# Nanobody replacements against a Pedobacter DUF4296 domain-containing protein

Target sequence: MKKLLFAPLVFLLFVELGYCQSVDMVALREKVRHNKNYIVYTNTIDETVKASLNKEFSLNEVGAKVDKSKVGKLQTLQEFKDFYRTAGVKGGNRLAALQYKISYSLKALIRDIPELKKIPKAQFNELLKPPRRVVKTR

Starting nanobody, numbered sequentially along the chain: DVQLQESGGGLVQAGGSLRLSCAASGSLVGLFSVGWWRQAPGKEREFVARIIVDGTTNLADSVKGRFTISIDSAENTLALQMNRLKPEDTAVYYCFAQFFFRYWGQGTQVTVSS

This is the structural model for those sequences.
């Protein structure tokens, strides 16, 4: 049986100088983990992985074609769809919908929990990590 | 952004072994695959090995049976064990991680002397 490895190396944090504010990180983590937009964020990441494993699109192929600087400027679902269509990505409409949903759920999470803007990036990235779990491939 | 840092490169005699490691830091939306590419002088970068999130591994034909890719859960690092090294394995080895974007490390030099 193969277990999905969300490789631990992608969850390593680095410390950077930023806003210095005393925050109860345990309470903040619980507030994040119960937020509906965080749940959508993490579920949509899992759905994206499953869709690529099911060959609806190929994340390996997309990564070779995608310019991160251009994608960072996209704001609407239609802009994501147009980007992937122009890039010739198979399954681009589905991929665009998933990527857009990840983007807006993260923005909505930050809107719901403004304290997230006040902590250093390293701590923010730590809070985004899902609870440890085994991810099924089926 | 994700930062990847390779280590473990160096000079080794033909027939020898090296173990490369890759550590990741920064913000990452998700993960689909991680692995290694290499680039010899004057050549295009070539695929070496990857692990896909479902545990599937892929290795280039030129390294099958000699190289092993793994995730070291205790160290939270990606590793490439390279055995029976040949002069043609001489290259800069790059770690990569991928979701919507492909992120690259700075590279580590591997030199195999005859």
């Amino acid at each position: 049986m193969k277990k999905l490895l969300f490789a631990p190396l992608v969850f390593l944090l680095f410390v950077e100088l930023g806003y210095c504010q005393s925050v109860d990180m345990v309470a903040l983590r619980e507030k994040v983990r119960h937020n509906k937009n965080y749940i959508v964020y993490t579920n949509t990441i899992d759905e994206t992985v499953k869709a690529s494993l099911n060959k609806e699109f190929s994340l390996n192929e997309v990564g070779a074609k995608v310019d991160k600087s251009k994608v960072g400027k996209l704001q609407t679902l239609q802009e994501f769809k147009d980007f992937y269509r122009t890039a010739g990505v198979k399954g681009g409409n589905r991929l665009a919908a998933l990527q857009y949903k990840i983007s807006y759920s993260l923005k909505a999470l930050i809107r719901d929990i403004p304290e997230l803007k006040k902590i250093p990036k390293a701590q923010f990235n730590e809070l985004l990590k899902p609870p440890r779990r085994v991810v099924k491939t089926r | 952004d994700v930062q990847l840092q390779e280590s473990g490169g160096g000079l080794v005699q033909a027939g020898g072994s090296l173990r490369l490691s890759c550590a990741a830091s920064g913000s990452l939306v998700g993960l689909f695959s991680v692995g290694w590419w290499r680039q010899a002088p004057g050549k295009e970068r070539e695929f070496v090995a990857r692990i896909i999130v479902d545990g599937t591994t892929n290795l280039a034909d030129s390294v099958k049976g000699r190289f092993t890719i793994s995730i070291d859960s205790a160290e939270n690092t990606l590793a490439l064990q390279m055995n029976r090294l040949k002069p043609e394995d001489t290259a800069v080895y790059y770690c990569f991680a991928q979701f919507f974007f492909r992120y690259w490390g700075q590279g580590t030099q591997v030199t195999v002397s005859s």

All structures and binding outcomes here are computational estimates, and none has been measured.

## CDR1, its neighbouring loops and the target's helices

True or false: L28V+V29T+R102G weakens the starting nanobody's binding. True, and the predicted drop is large. The variant cannot be placed reliably, so the start remains the incumbent. Its CDR1 residues Leu28 and Val29 contribute little contact, while CDR3's Arg102 hydrogen-bonds to the backbone of target Asn60. Glycine removes that side chain and may loosen the loop.

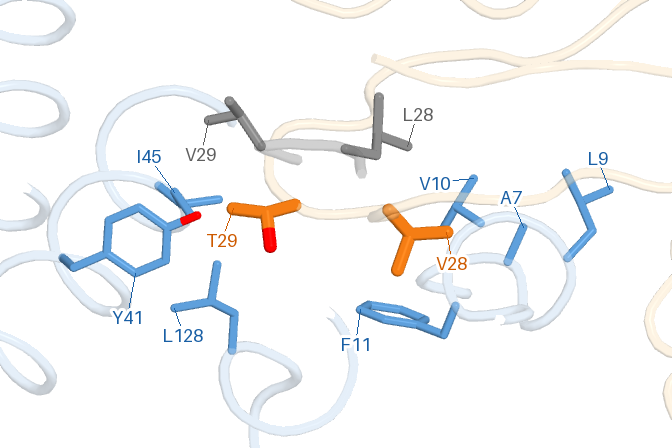
V29T and L28V overlaid on the earlier pose near target Tyr41, Ile45 and Leu128, with old side chains gray, new ones orange and target residues blue. Each close-up shows one of several predicted models, with close polar atoms joined by dashes; a bond that most other predictions lack is treated as absent in the text.

Should I expect F32W+S33D+I52R to boost binding? No, expect a steep predicted decline, with no dependable pose. In the incumbent's CDR1, Phe32 rests on target Ser52, Leu53, Leu59 and Asn60, and Ser33 hydrogen-bonds to that asparagine. CDR2's Ile52 grazes the same patch. Extra bulk and new charges may suit this partly hydrophobic surface poorly.

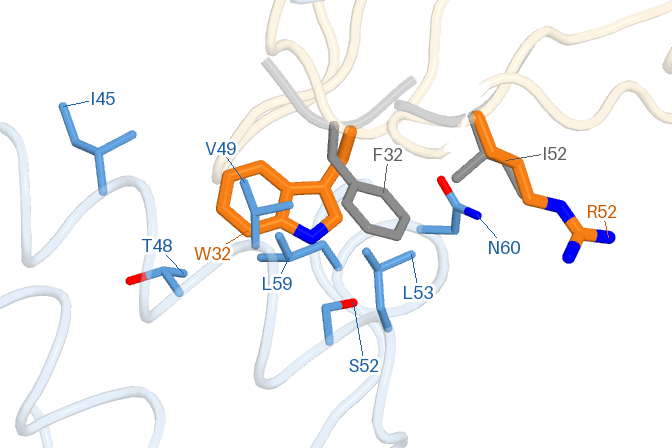
F32W and I52R overlaid on the earlier pose near target Ser52, Leu53, Leu59 and Asn60.

Is binding preserved, improved or reduced following F32T+T56N+F101I? Greatly reduced, the prediction says, and the pose is uncertain. Binder Thr56 has no steady contact to lose. The other replacements remove Phe32's ring and that of CDR3's Phe101, which lies against target Val66, Lys68 and Val71. Smaller branched side chains probably cover less of these surfaces.

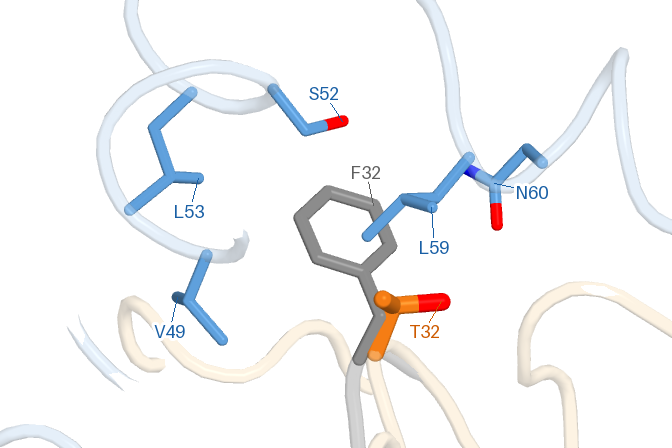
F32T overlaid on the earlier pose beside target Ser52, Leu53, Leu59 and Asn60.

Does G30R+L31Y+S33F give the target a stronger partner than the incumbent? Yes, a stronger one is predicted, and this trial supplies the new incumbent. In CDR1, Gly30 only grazes target Ile45, whereas Arg30 hydrogen-bonds to the target backbone at Asn125 and Leu128 and leans on Pro130. Binder position 31 stays marginal. Phe33 trades serine's hydrogen bond for packing on target Leu59 and Asn60.

The pose shifts too. Binder Arg102 gains a hydrogen bond to target Asn60 and packing on Gly63 and Ala64, while binder Phe32 leaves target Asn60 and binder Phe99 leaves target Leu59. Broader coverage plausibly helps, but no single replacement can take the credit.

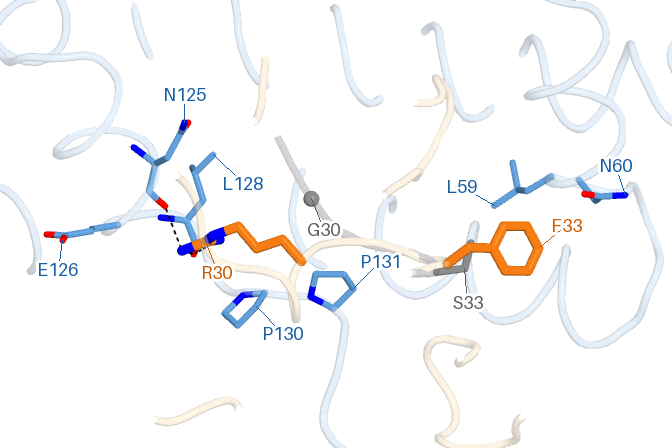
G30R and S33F near target Leu59, Asn60, Asn125, Leu128 and Pro130, with the old binder overlaid on the new pose.

## The CDRs and the target's C-terminal loop

True or false: V29R+Y103N weakens binding. False; predicted binding barely shifts, and the incumbent stays. Binder Val29 packs against target Arg132, but Arg29 only brushes Val135. In CDR3, Asn103 loses tyrosine's hydrogen bond to target Lys68, and binder Arg30 also gives up its backbone bonds and Pro130 contact. These losses cost surprisingly little, so the contacts may be dispensable.

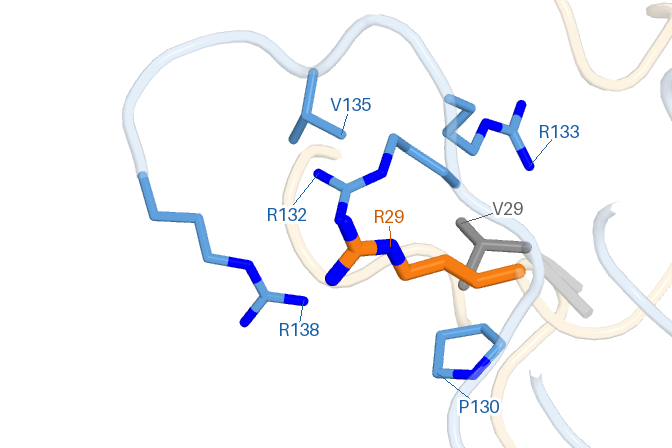
V29R beside target Pro130, Arg132, Arg133 and Val135.

Should I expect R50N+D54R+G55H to boost binding? No, a sharp decline is predicted, without a trustworthy pose. All lie in CDR2, where the incumbent's Arg50 hydrogen-bonds to target Asn60, Asp54 sits on target Leu53 and Gly55 skims target Val134. Asparagine may be too short at 50, and arginine at 54 may repel the target's basic tail.

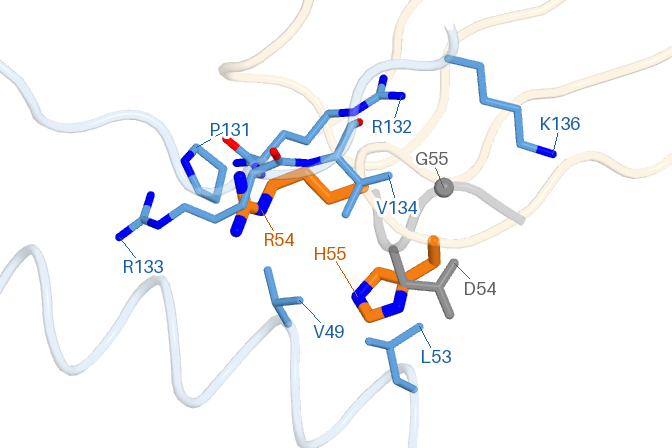
D54R and G55H overlaid on the earlier pose near target Leu53, Arg132, Arg133 and Val134.

Is binding preserved, improved or reduced following F32Y+T57I+F100L? Heavily reduced in the model, which finds no convincing placement. CDR2's Thr57 makes no lasting contact, but CDR3's Phe100 nestles among target Thr48, Leu59, Leu95, Gln99 and Ile102. Leucine may underfill that pocket, while tyrosine at binder position 32 brings a hydroxyl to a largely nonpolar patch.

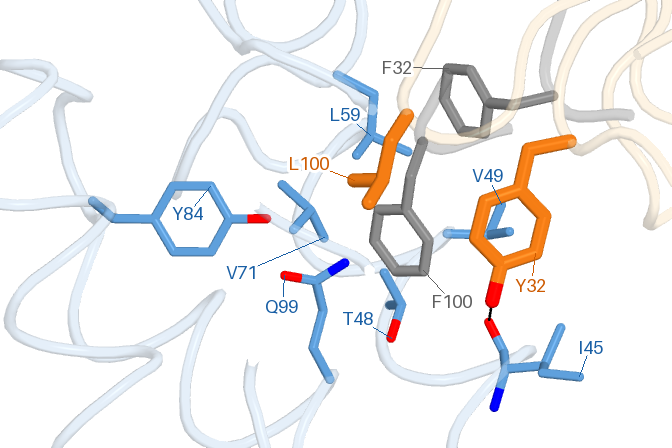
F100L and F32Y near target Thr48, Val49, Leu59 and Gln99.

Could G55W+Q98S give the target a stronger partner? No, a far weaker one is predicted, with its pose unresolved. The incumbent's Gln98, in CDR3, hydrogen-bonds to the backbone of target Leu59, which serine may not reach. Tryptophan at binder position 55 could also crowd target Val134 or strain a turn suited to glycine.

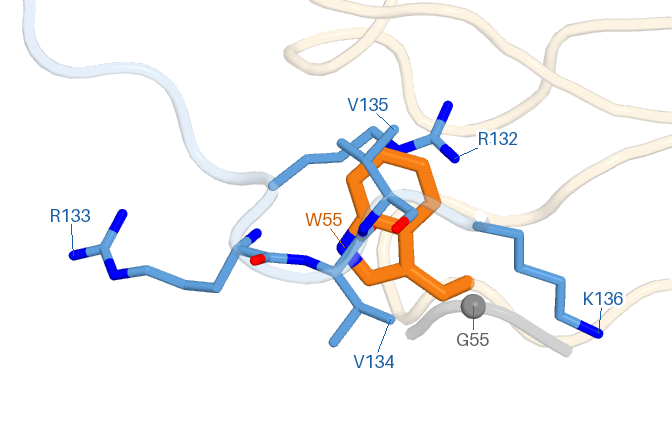
G55W overlaid on the earlier pose near target Arg133, Val134 and Val135.

True or false: V29S+D54N weakens binding. False, predicted binding strengthens, and the variant becomes the incumbent. Binder Ser29 exchanges valine's packing on target Arg132 for light contact with Pro130, Pro131 and Arg133. Binder Asn54 keeps aspartate's contact with target Leu53, and binder Ile71 leaves target Val135. A neutral amide may sit more comfortably against leucine, but the contacts do not explain the gain.

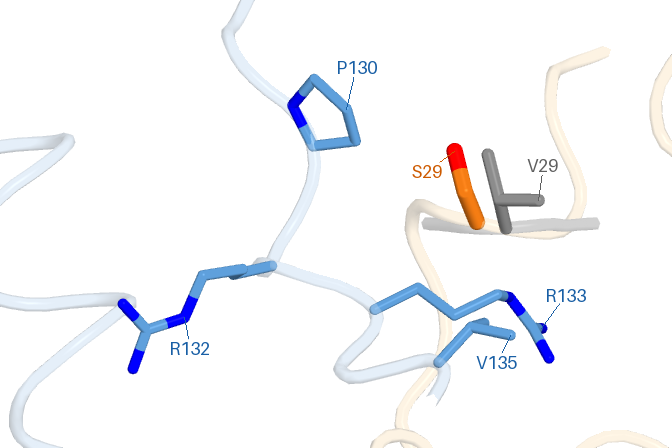
V29S beside target Pro130, Arg132, Arg133 and Val135.

## CDR2, CDR3 and the surface around target Asn60

Should I expect S29F+F100D+R102H to boost binding? No, the model forecasts a severe decline and settles on no pose. Aspartate puts a charge where binder Phe100 fills a mostly hydrophobic pocket, which is probably costly. Histidine may not reproduce Arg102's reach to target Asn60, Gly63 and Ala64, and Phe29 adds bulk beside the target's prolines.

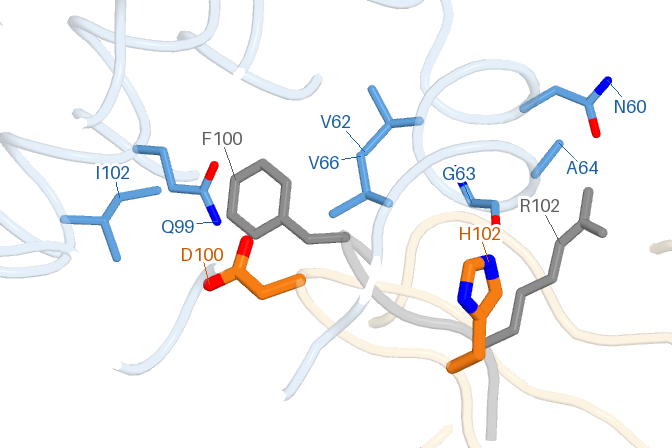
F100D and R102H overlaid on the earlier pose near target Asn60, Gly63, Ala64, Gln99 and Ile102.

Is binding preserved, improved or reduced following F33V+R50S+N54L? It is predicted to be much reduced, and no reliable pose emerges. The incumbent's Phe33 and Arg50 both engage target Asn60, and shortening them together may leave it uncovered. Leucine at binder position 54 seems compatible with target Leu53, but its own effect cannot be separated.

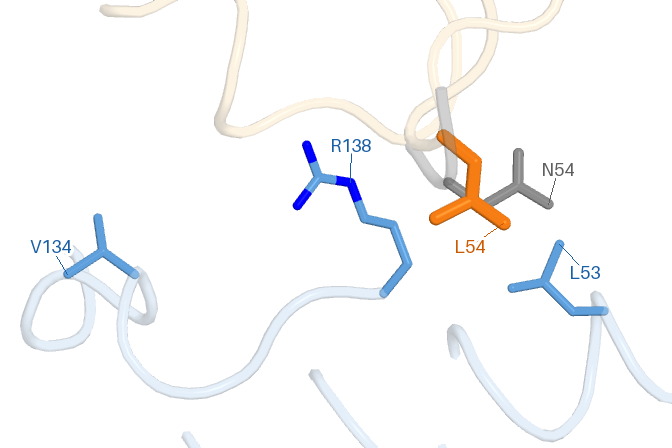
N54L near target Leu53, Val134 and Arg138.

Does R30E+N54E+F101L make a stronger partner than the incumbent? No, a much weaker one is expected. Binder Glu30 keeps target Pro130 and forms a salt bridge with Arg133, but loses arginine's packing on Asn125 and Pro131. Binder Glu54 still meets target Leu53. Binder Leu101 retains target Lys68 but loses Val66 and Val71. Lost packing may outweigh the new charge pair.

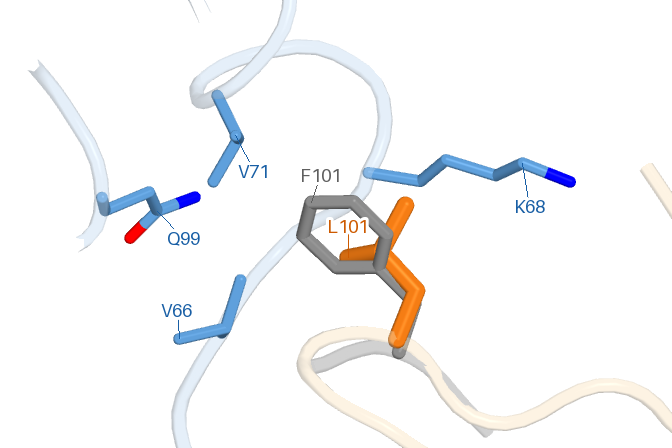
F101L beside target Val66, Lys68 and Val71.

True or false: S29Y+F33V+N54D weakens binding. True, by a wide predicted margin. Neither Tyr29 nor Val33 of the binder holds a steady contact, and the restored Asp54 only grazes target Leu53. Binder Arg50 also loses its bond to target Asn60, and binder Arg30 leaves target Pro130. Phe33's ring may help support this surface, though the trial does not isolate it.

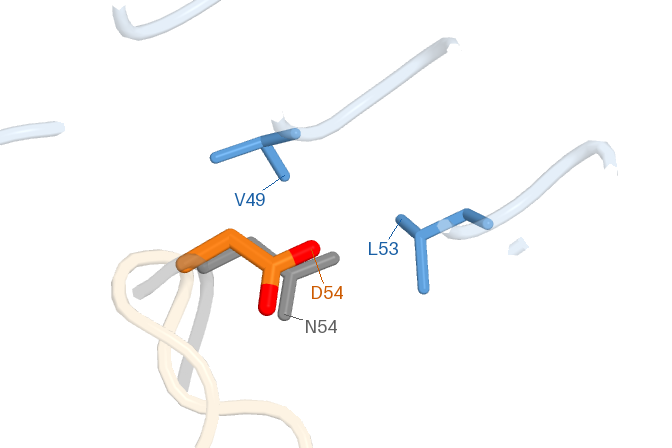
N54D near target Val49 and Leu53, with the old binder overlaid on the new pose.

Should I expect R50L+G55M to boost binding? No, predicted binding falls steeply, and the placement is unreliable. Leucine's side chain cannot make binder Arg50's hydrogen bond to target Asn60. Binder Gly55 now has no steady contact, so any cost of methionine may come from crowding or loop strain.

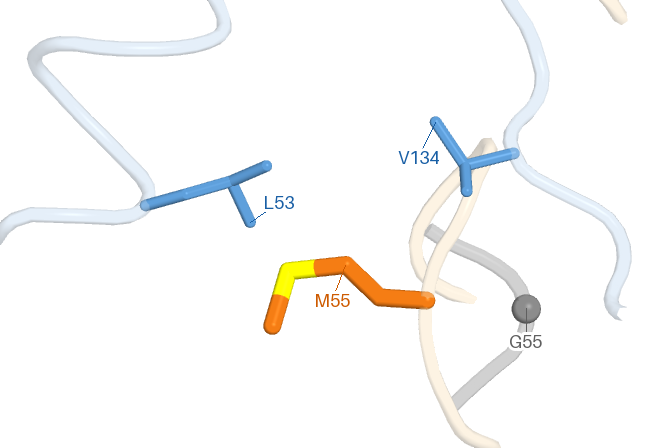
G55M overlaid on the earlier pose near target Leu53 and Val134.

## The surface around target Ile45

Is binding preserved, improved or reduced following Y31L+F99L? Strongly reduced, according to the prediction. CDR3's Phe99 spans target Ile45, Thr48, Val49 and Pro131, whereas Leu99 keeps only Ile45. Binder Leu31 loses tyrosine's faint touch on target Pro131. The pose shifts and binder Arg50's bond to target Asn60 disappears, suggesting that the lost rings help seat the nanobody.

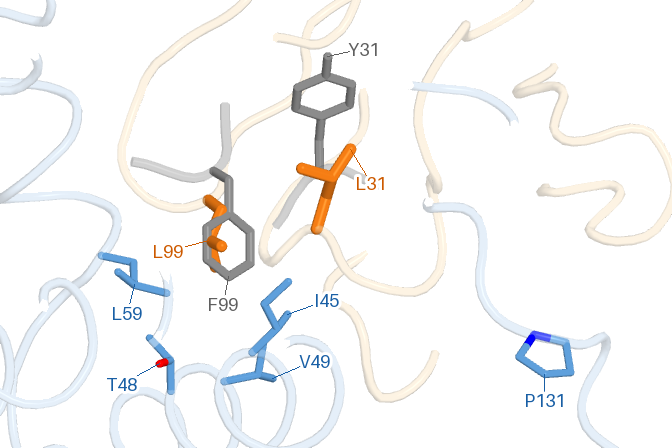
F99L and Y31L near target Ile45, Thr48, Val49 and Pro131.

Would R30Y+V53W give the target a stronger partner? No, it is modelled as weaker, so the incumbent stays. In CDR2, Trp53 turns valine's glancing contacts into packing on target Thr42, Ile45, Asp46 and Pro130. Binder Tyr30, unlike arginine, merely brushes the target, at Tyr41 and Asn125. In the shifted pose, binder Phe32 gains target Ile45 but leaves Ser52 and Leu53, and binder Phe33 leaves target Leu59. The new packing apparently fails to repay these losses.

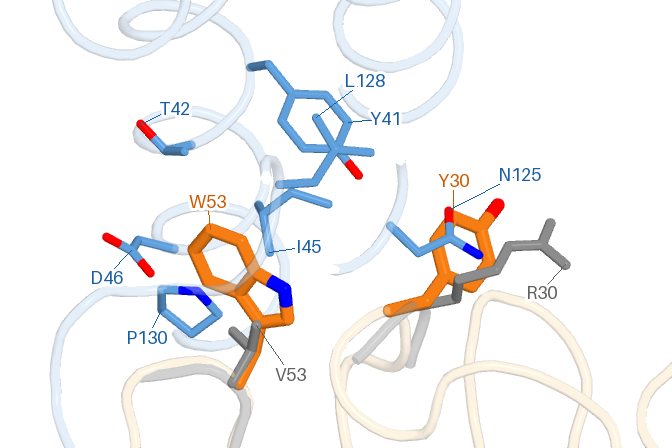
V53W and R30Y near target Tyr41, Thr42, Ile45, Asp46 and Pro130, with the old binder overlaid on the new pose.

## What this target wants from a binder

The best design carries V29S+G30R+L31Y+S33F+D54N. It has a confidently modelled interface and is predicted to bind far better than the start.

Final nanobody: DVQLQESGGGLVQAGGSLRLSCAASGSLSRYFFVGWWRQAPGKEREFVARIIVNGTTNLADSVKGRFTISIDSAENTLALQMNRLKPEDTAVYYCFAQFFFRYWGQGTQVTVSS

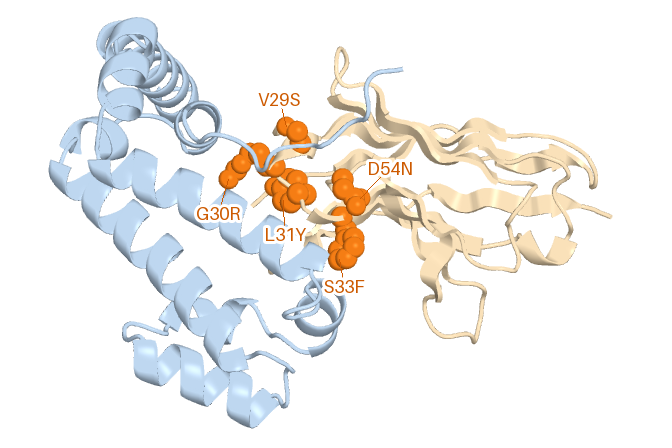
The whole final complex, with the target pale blue, the binder pale orange and side chains that differ from the start as orange spheres.

The predictions favor an aromatic core on the target's helices. Binder Phe32 and Phe33 cover the area around target Leu59, Phe99 spans target Ile45 to Val49, Phe100 fills the pocket by target Leu95 and Ile102, and Phe101 covers target Val66, Lys68 and Val71.

They also favor long polar side chains around that core, with binder Arg50 and Arg102 bonding to target Asn60 and binder Gln98 to the backbone of target Leu59. Toward the edges, the preferred combination has arginine at 30 against the target's prolines, small Ser29, neutral Asn54 and an unchanged Gly55.

The predictions argue against shrinking the phenylalanines, placing charge in the Phe100 pocket, shortening the hydrogen-bonding residues, or gaining peripheral contacts at the core's expense. Because every trial combines replacements, these preferences for individual positions remain inferences.